The target is 5-methyltetrahydrofolate--homocysteine methyltransferase from Desulfosporosinus sp. I2.

Target sequence: MIIVGELINSTRKAIAKAIEEKDKAYLQDLTRQQAEAGAHYIDVNGASGGDELENVKWLVELIQEVIDVPLCIDSPNPQALKVGLELCSKKPMINSISAEPERWELVLPLVEQYKSKVIILCMDDKGMPESIEDRFESLIS

Starting nanobody, numbered sequentially rather than by an antibody scheme: QVQLVESGGGLVQAGGSLRLSCAASGFTFDFYILAWYRQAPGKEREWVAAILTIANIIKYADSVKGRFTISRDNAKNTVYLQMNSLKPEDTAVYYCYVFDGNKYWGQGTQVTVSA

Structure prediction before any mutation:
Amino acid sequence: MIIVGELINSTRKAIAKAIEEKDKAYLQDLTRQQAEAGAHYIDVNGASGGDELENVKWLVELIQEVIDVPLCIDSPNPQALKVGLELCSKKPMINSISAEPERWELVLPLVEQYKSKVIILCMDDKGMPESIEDRFESLIS
Amino acid sequence: QVQLVESGGGLVQAGGSLRLSCAASGFTFDFYILAWYRQAPGKEREWVAAILTIANIIKYADSVKGRFTISRDNAKNTVYLQMNSLKPEDTAVYYCYVFDGNKYWGQGTQVTVSA
């Protein structure tokens, strides 16, 4: 079982504010809490709170200062994925691919280039009024 | 130069089966994606089944899950689509697709499922 800590996600108001204000200590404390709680990967999403490429760069750097666990780079933007992956000191993970061929074409070359892991989202079927929906999820959030 | 040739299409009654083949040539490479797409009259081309080779997984569109099976024979450099329990809604031109950083399409093979 792989546990991904997903608290550093800029769609959350507190995280977006911390990024905008460069509140490094707050984000590093959250990082340590996730690692201490048993996260195998720390997810990093810098899409909100300013320039995504600069956010991802800053977040990856500050997170790696305080933990030894590898990172999961989480972005809809392939340039942000590449910036984050380039900075990872350990074998990274990419969040994610699903049933969208355009996303497969963007992400699979990156998986090969950076020797990363990748989260694969699974959906059971379109009959979902009574169907079971499967997905990969972290225990820490 | 990459060439993809589909075969195995035709006319079949609902509930029947067909097996499509896609023979690939001109490759010396690793694929990221091997897939079948289809396009029905008046509709957009849609993916049906795919092998995501580096991720080592297979994906199916919801409309064909449990009925269609994608497979490959590495020795023959051929991709297959086994289509069972065919429905009139499966009537389309079926295209073989390969992605290695560049996109390659076959010419397509017609599948017609009669009621």

Every structure and binding effect here is computed, not measured.

## Round 1: A50G

The binder's Ala50, in CDR2, rests against the target's Trp104. Should A50G bind worse than the starting design?

Prediction: Yes, worse. Glycine hardly reaches Trp104, and the binder shifts, losing contacts with target Pro109, Glu112 and Leu121. The alanine methyl probably helps seat the tryptophan, and Ala50 stays.

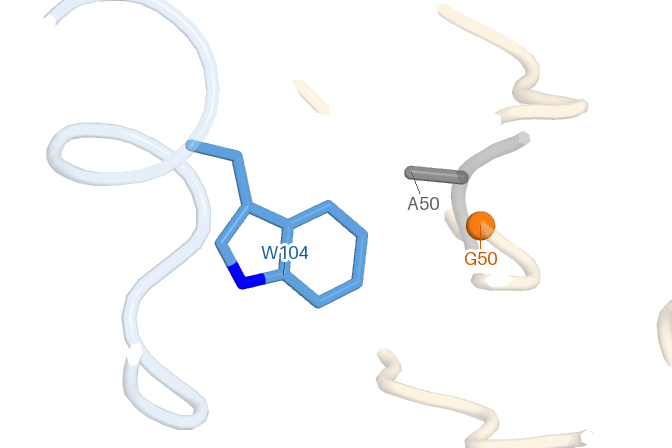
A50G beside target Trp104, with the old side chain gray, the new residue orange and the target blue. Each close-up shows one of several predicted models, with close polar atoms joined by dashes; a bond that most other predictions lack is treated as absent in the text.

## Round 2: Y32D

In CDR1, Tyr32 lies against target Leu108, Pro109 and Glu112, hydrogen-bonding to the last. Is Y32D affinity-enhancing, affinity-reducing or neutral?

Prediction: Strongly affinity-reducing, so it is dropped. The binder moves, and aspartate only grazes Leu108. A short, negative side chain likely suits neither this hydrophobic patch nor the nearby Glu112.

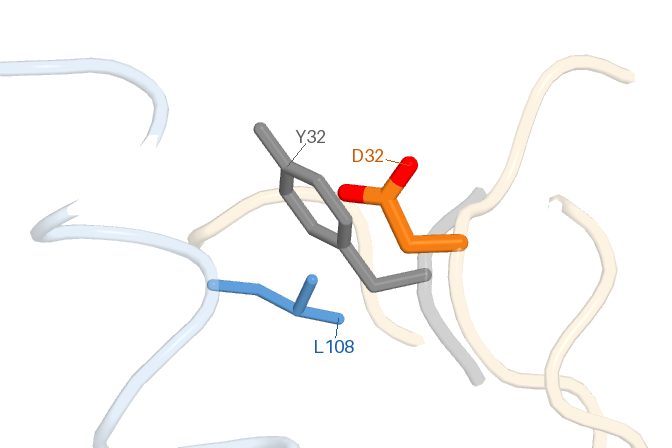
Y32D near target Leu108, with the old binder overlaid on the new pose.

## Round 3: L52V

Leu52 in CDR2 touches Trp104 and Leu108 on a target helix. Does L52V strengthen, weaken or preserve binding?

Prediction: It weakens binding greatly, and Leu52 stays. The variant cannot be placed reliably on the target. Valine may be too short to bridge the two helix residues.

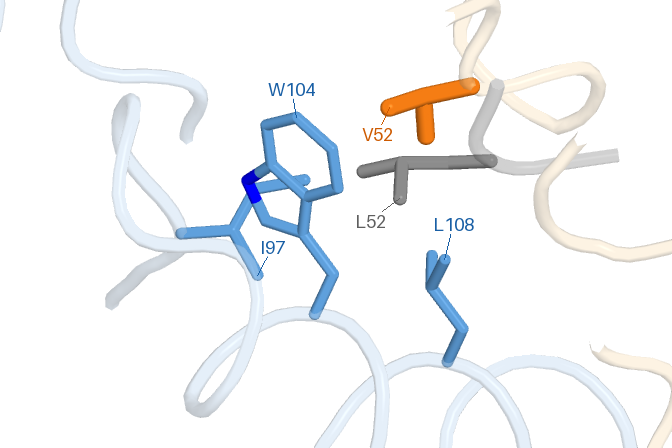
L52V with target Ile97, Trp104 and Leu108.

## Round 4: I57M

CDR2's Ile57 meets Ile120 in a target loop. Should we expect I57M to bind worse than the current lead, still the starting design?

Prediction: Yes, far worse, so it is set aside. No dependable binding position emerges, leaving no contacts to explain the loss. Methionine is also hydrophobic, but perhaps too flexible here.

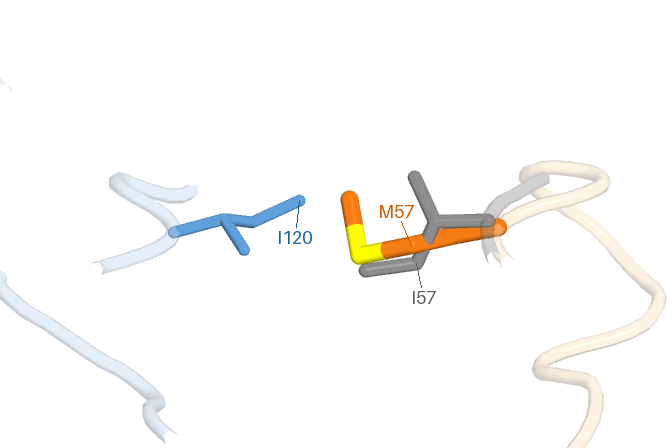
I57M near target Ile120, with the variant overlaid on the earlier pose.

## Round 5: F99W

Phe99 in CDR3 leans on target Glu105. How should F99W be classed: raising affinity, lowering it or neutral?

Prediction: Lowering it sharply, so Phe99 remains. The binder's placement becomes uncertain. One possibility is that the larger ring does not fit against the helix.

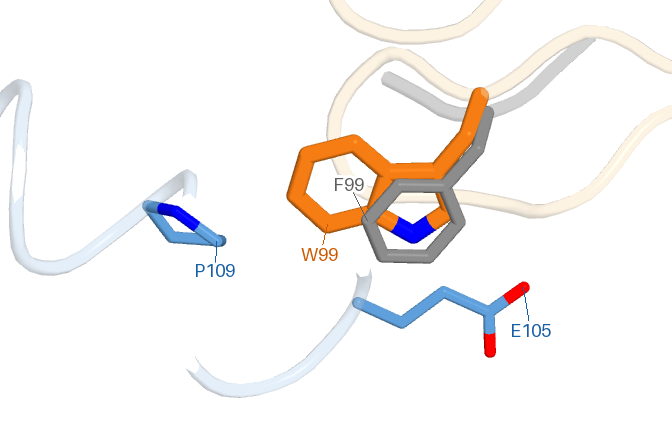
F99W overlaid on the earlier pose, beside target Glu105 and Pro109.

## Round 6: A55V

Ala55 in CDR2 only brushes target Leu108 and Ile120. What is the best estimate for A55V: stronger, weaker or unchanged binding?

Prediction: Stronger, and this becomes the current lead. Valine settles against both residues, while the binder's Ile54 gains contacts with target Leu108 and Val111. The extra methyl groups probably fill a hydrophobic gap.

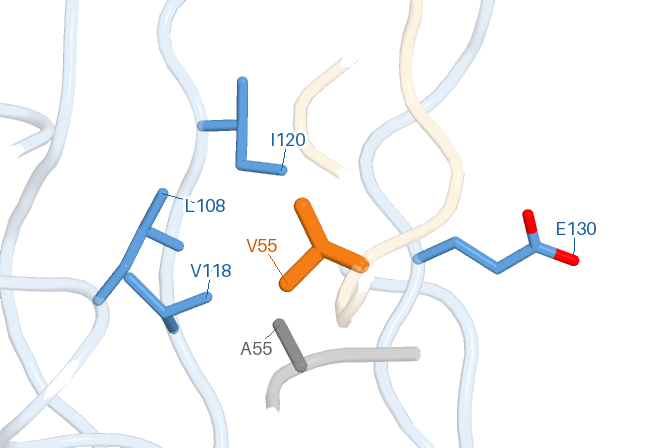
A55V among target Leu108, Val118, Ile120 and Glu130.

## Round 7: F99E

F99E puts an acid in place of the CDR3 ring that touches target Glu105. Should it bind worse than the current lead?

Prediction: Yes, much worse, and it is discarded. There is no trustworthy structure to inspect, but losing the ring and bringing two negative charges together are plausible causes.

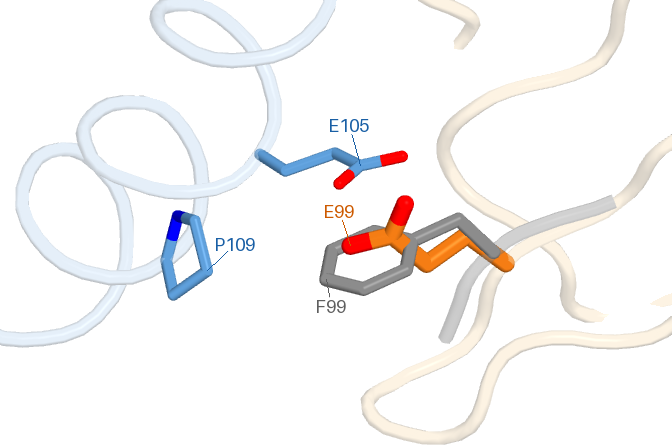
F99E overlaid on the earlier pose, beside target Glu105 and Pro109.

## Round 8: K59R

CDR2's Lys59 lies along target Trp104 and hydrogen-bonds to the backbone of target Leu121. Does K59R count as enhancing, reducing or neutral for affinity?

Prediction: Neutral, so the current lead stands. Arginine bonds to the target's Ser98 backbone instead and touches Ala99, Trp104 and Cys122. The wider reach apparently brings no net benefit from a side chain that is still charged.

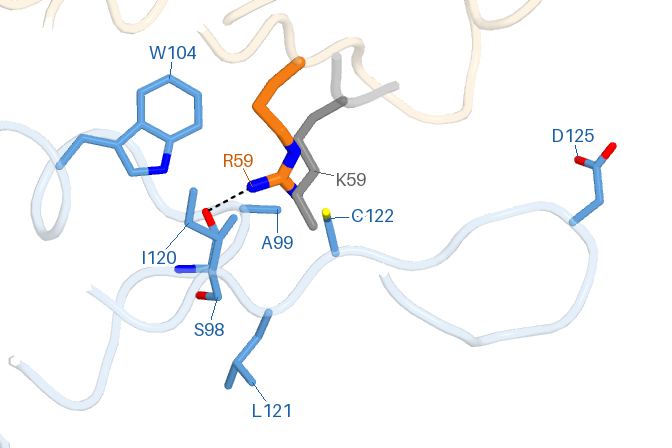
K59R with target Ser98, Ala99, Trp104, Leu121 and Cys122.

## Round 9: K59I

K59I swaps that same lysine, with its Trp104 contact and Leu121 hydrogen bond, for a branched hydrocarbon. Is binding strengthened, weakened or preserved?

Prediction: Strengthened, and K59I joins A55V in the current lead. Isoleucine keeps the Trp104 contact, though the hydrogen bond goes and binder Ile54 leaves target Leu108. Burying a charge beside the tryptophan may have cost more than the bond repaid.

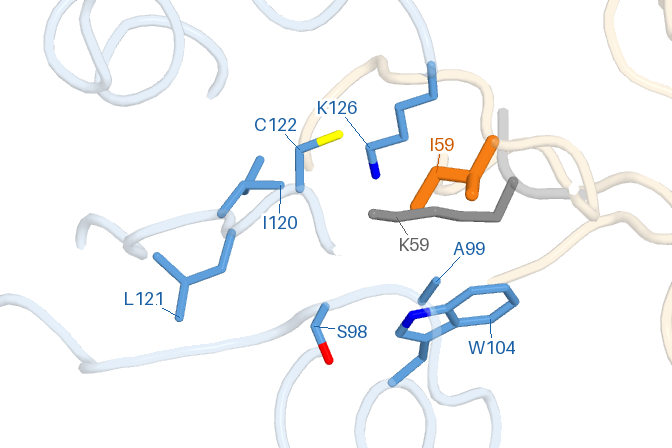
K59I with target Ser98, Ala99, Trp104 and Leu121.

## Round 10: I59Y

The binder's Ile59 now contacts just target Trp104. Would I59Y bind worse?

Prediction: No, about the same, and Ile59 is kept. Tyrosine touches target Ser98, Ala99 and Trp104 and restores the Leu121 backbone bond, while binder Ile54 regains target Leu108. This position seems to care more about an uncharged, largely hydrophobic side chain than its exact shape.

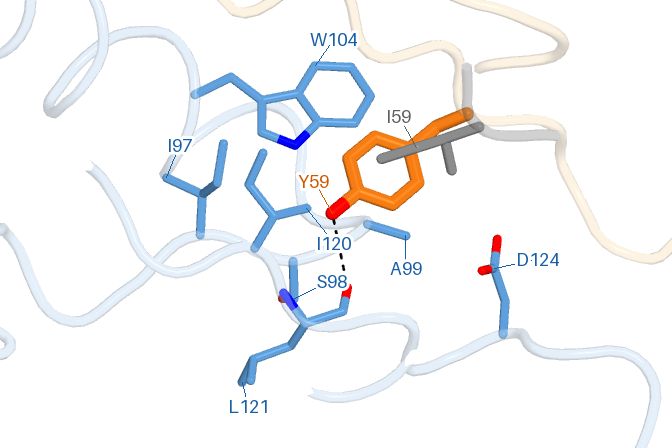
I59Y with target Ser98, Ala99, Trp104 and Leu121.

## Round 11: F99K

F99K places a positive charge where the binder's Phe99 meets target Glu105. Is the substitution affinity-enhancing, affinity-reducing or neutral?

Prediction: Heavily affinity-reducing, so it goes no further. Despite the opposite charges, no convincing complex results. Together with the tryptophan and glutamate results, this suggests a need for a ring of phenylalanine's size.

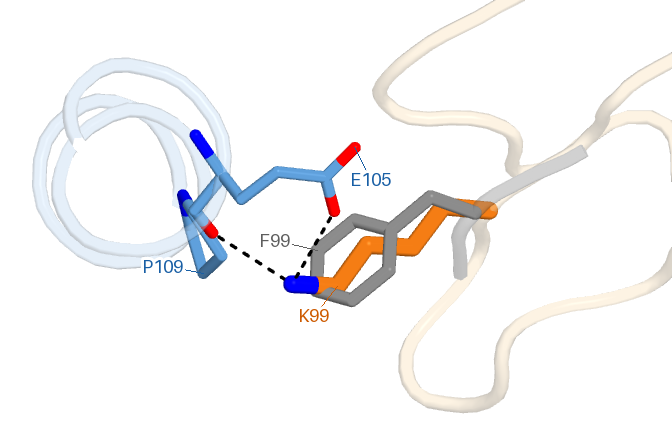
F99K beside target Glu105 and Pro109.

## Round 12: Y32F

Binder Tyr32 covers target Leu108, Pro109 and Glu112, with a hydrogen bond to Glu112. Is Y32F, which removes the hydroxyl, likely to strengthen, weaken or preserve binding?

Prediction: It preserves binding, and the current lead is unchanged. Phenylalanine touches all three without the bond, and binder Ile54 picks up target Leu108. Nonpolar contact appears to be what matters at position 32.

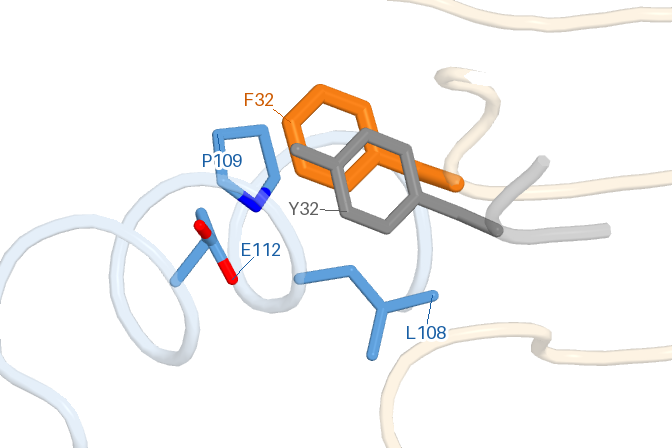
Y32F against target Leu108, Pro109 and Glu112.

## Round 13: Y32K, V55A and I59K

Y32K replaces the ring on target Leu108, Pro109 and Glu112. V55A and I59K restore starting residues where valine touched target Leu108 and Ile120, and isoleucine touched Trp104. Should the trio bind worse than the current lead?

Prediction: Yes, far worse, and none is adopted. All three new residues merely skim the target. The binder shifts, its Trp47 losing target Ala99 and Trp104, and its Ala50 also losing Trp104. Reduced hydrophobic contact is the likely cause, though no single substitution can be blamed.

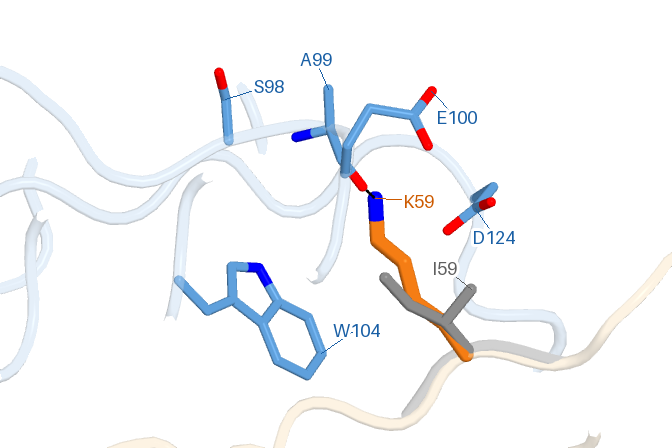
I59K near target Ala99 and Trp104, with the old binder overlaid on the new pose.

## Round 14: L52I

Binder Leu52 spans target Trp104 and Leu108. Would L52I, a swap between isomers, raise affinity, lower it or leave it alone?

Prediction: Lower it, so leucine stays. Isoleucine reaches both residues, but target Leu108 loses binder Val55 while gaining Ile54. That trade alone hardly explains the result. Both isoleucine and valine branch close to the backbone, which may fit poorly at position 52.

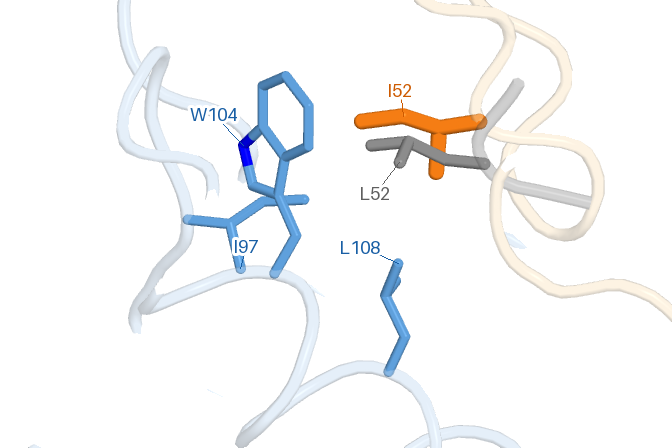
L52I with target Ile97, Trp104 and Leu108.

## Round 15: Y32L, I57F and D100S

Binder Tyr32 sits on target Leu108, Pro109 and Glu112, and Ile57 on target Ile120, while CDR3's Asp100 has no consistent target contact. Do Y32L, I57F and D100S together strengthen, weaken or preserve binding?

Prediction: They strengthen it, and all three enter the current lead. In a shifted pose, Leu32 touches target Pro109 and Glu112, Phe57 spans target Ile120 and Cys122, and Ser100 still has no steady partner. Binder Ile54 gains target Leu108, Ile59 gains target Ala99, and Val55 moves from target Ile120 to Val118. Broader hydrophobic coverage may be responsible, but the credit cannot be divided.

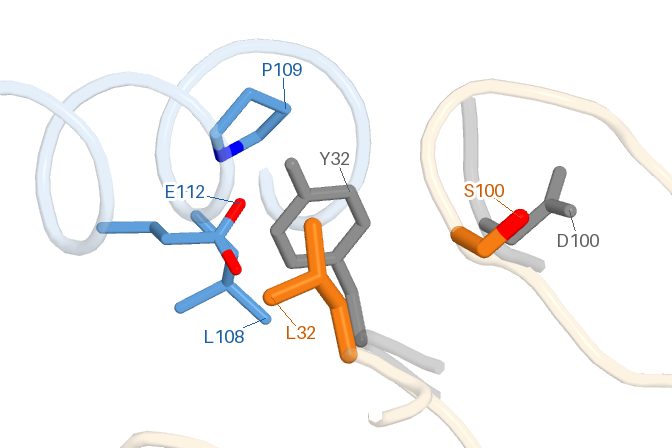
Y32L and D100S, shown with target Leu108, Pro109 and Glu112.

## Round 16: I33Y, F57T and F99Y

CDR1's Ile33 contacts target Trp104, Glu105 and Leu108. Phe57 covers target Ile120 and Cys122, and Phe99 meets target Glu105 and Pro109. Should I33Y, F57T and F99Y together bind worse than the current lead?

Prediction: Yes, worse, so they are left out. Both tyrosines hydrogen-bond to Glu105, Tyr99 to its backbone, and binder Leu32 gains Leu108. However, Thr57 misses Cys122 and Tyr99 misses Pro109. The new bonds may not repay the lost packing, though the individual effects are unresolved.

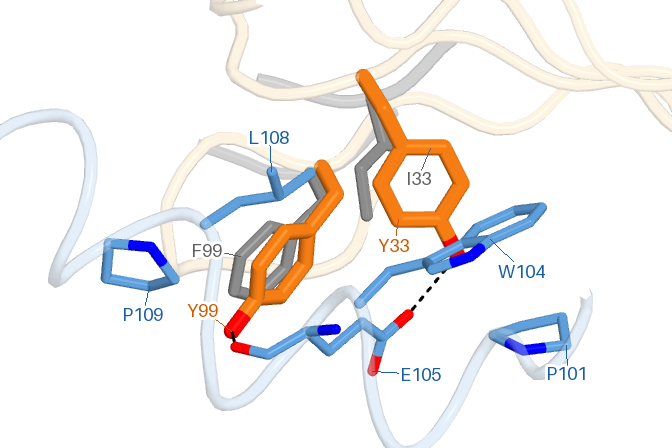
I33Y and F99Y with target Trp104, Glu105, Leu108 and Pro109.

## What this target wants

The best design carries Y32L, A55V, I57F, K59I and D100S. Its interface is confidently modelled, and it is predicted to bind far better than the start.

Final sequence: QVQLVESGGGLVQAGGSLRLSCAASGFTFDFLILAWYRQAPGKEREWVAAILTIVNFIIYADSVKGRFTISRDNAKNTVYLQMNSLKPEDTAVYYCYVFSGNKYWGQGTQVTVSA

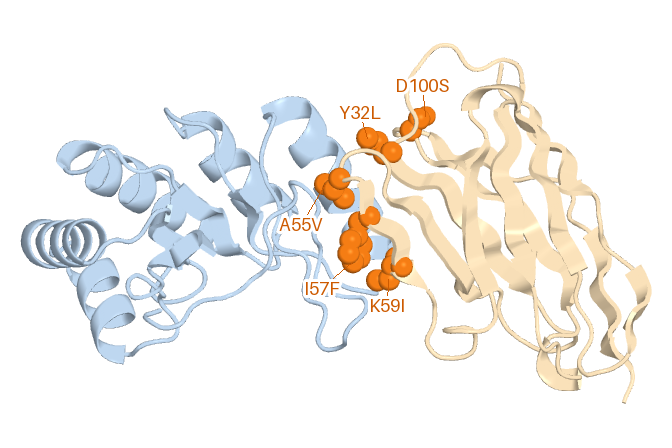
The final complex, with the target pale blue, the binder pale orange and side chains that differ from the start as orange spheres.

The predictions favor a closely fitted hydrophobic surface around the target's Trp104 and Leu108. The binder's Ile33, framework Trp47, Ala50, Leu52 and Ile59 surround the tryptophan. Alanine is preferred to glycine at 50, leucine to valine or isoleucine at 52, and uncharged isoleucine or tyrosine to a basic residue at 59. Binder Ile54, Val55 and Phe57 extend this surface to target Val111, Val118, Ile120 and Cys122. Valine at 55 helps on its own, whereas Phe57, Leu32 and Ser100 are supported only as a group.

Along the helix, the predictions favor a sizeable, largely nonpolar residue at binder position 32 and phenylalanine at 99. Target Glu105 has polar partners already, in a hydrogen bond from binder Tyr97 and a salt bridge from Lys103.

The computed results argue against charges at 32 or 99, tryptophan at 99 and methionine at 57. They also caution against assuming that another hydrogen bond means a better binder.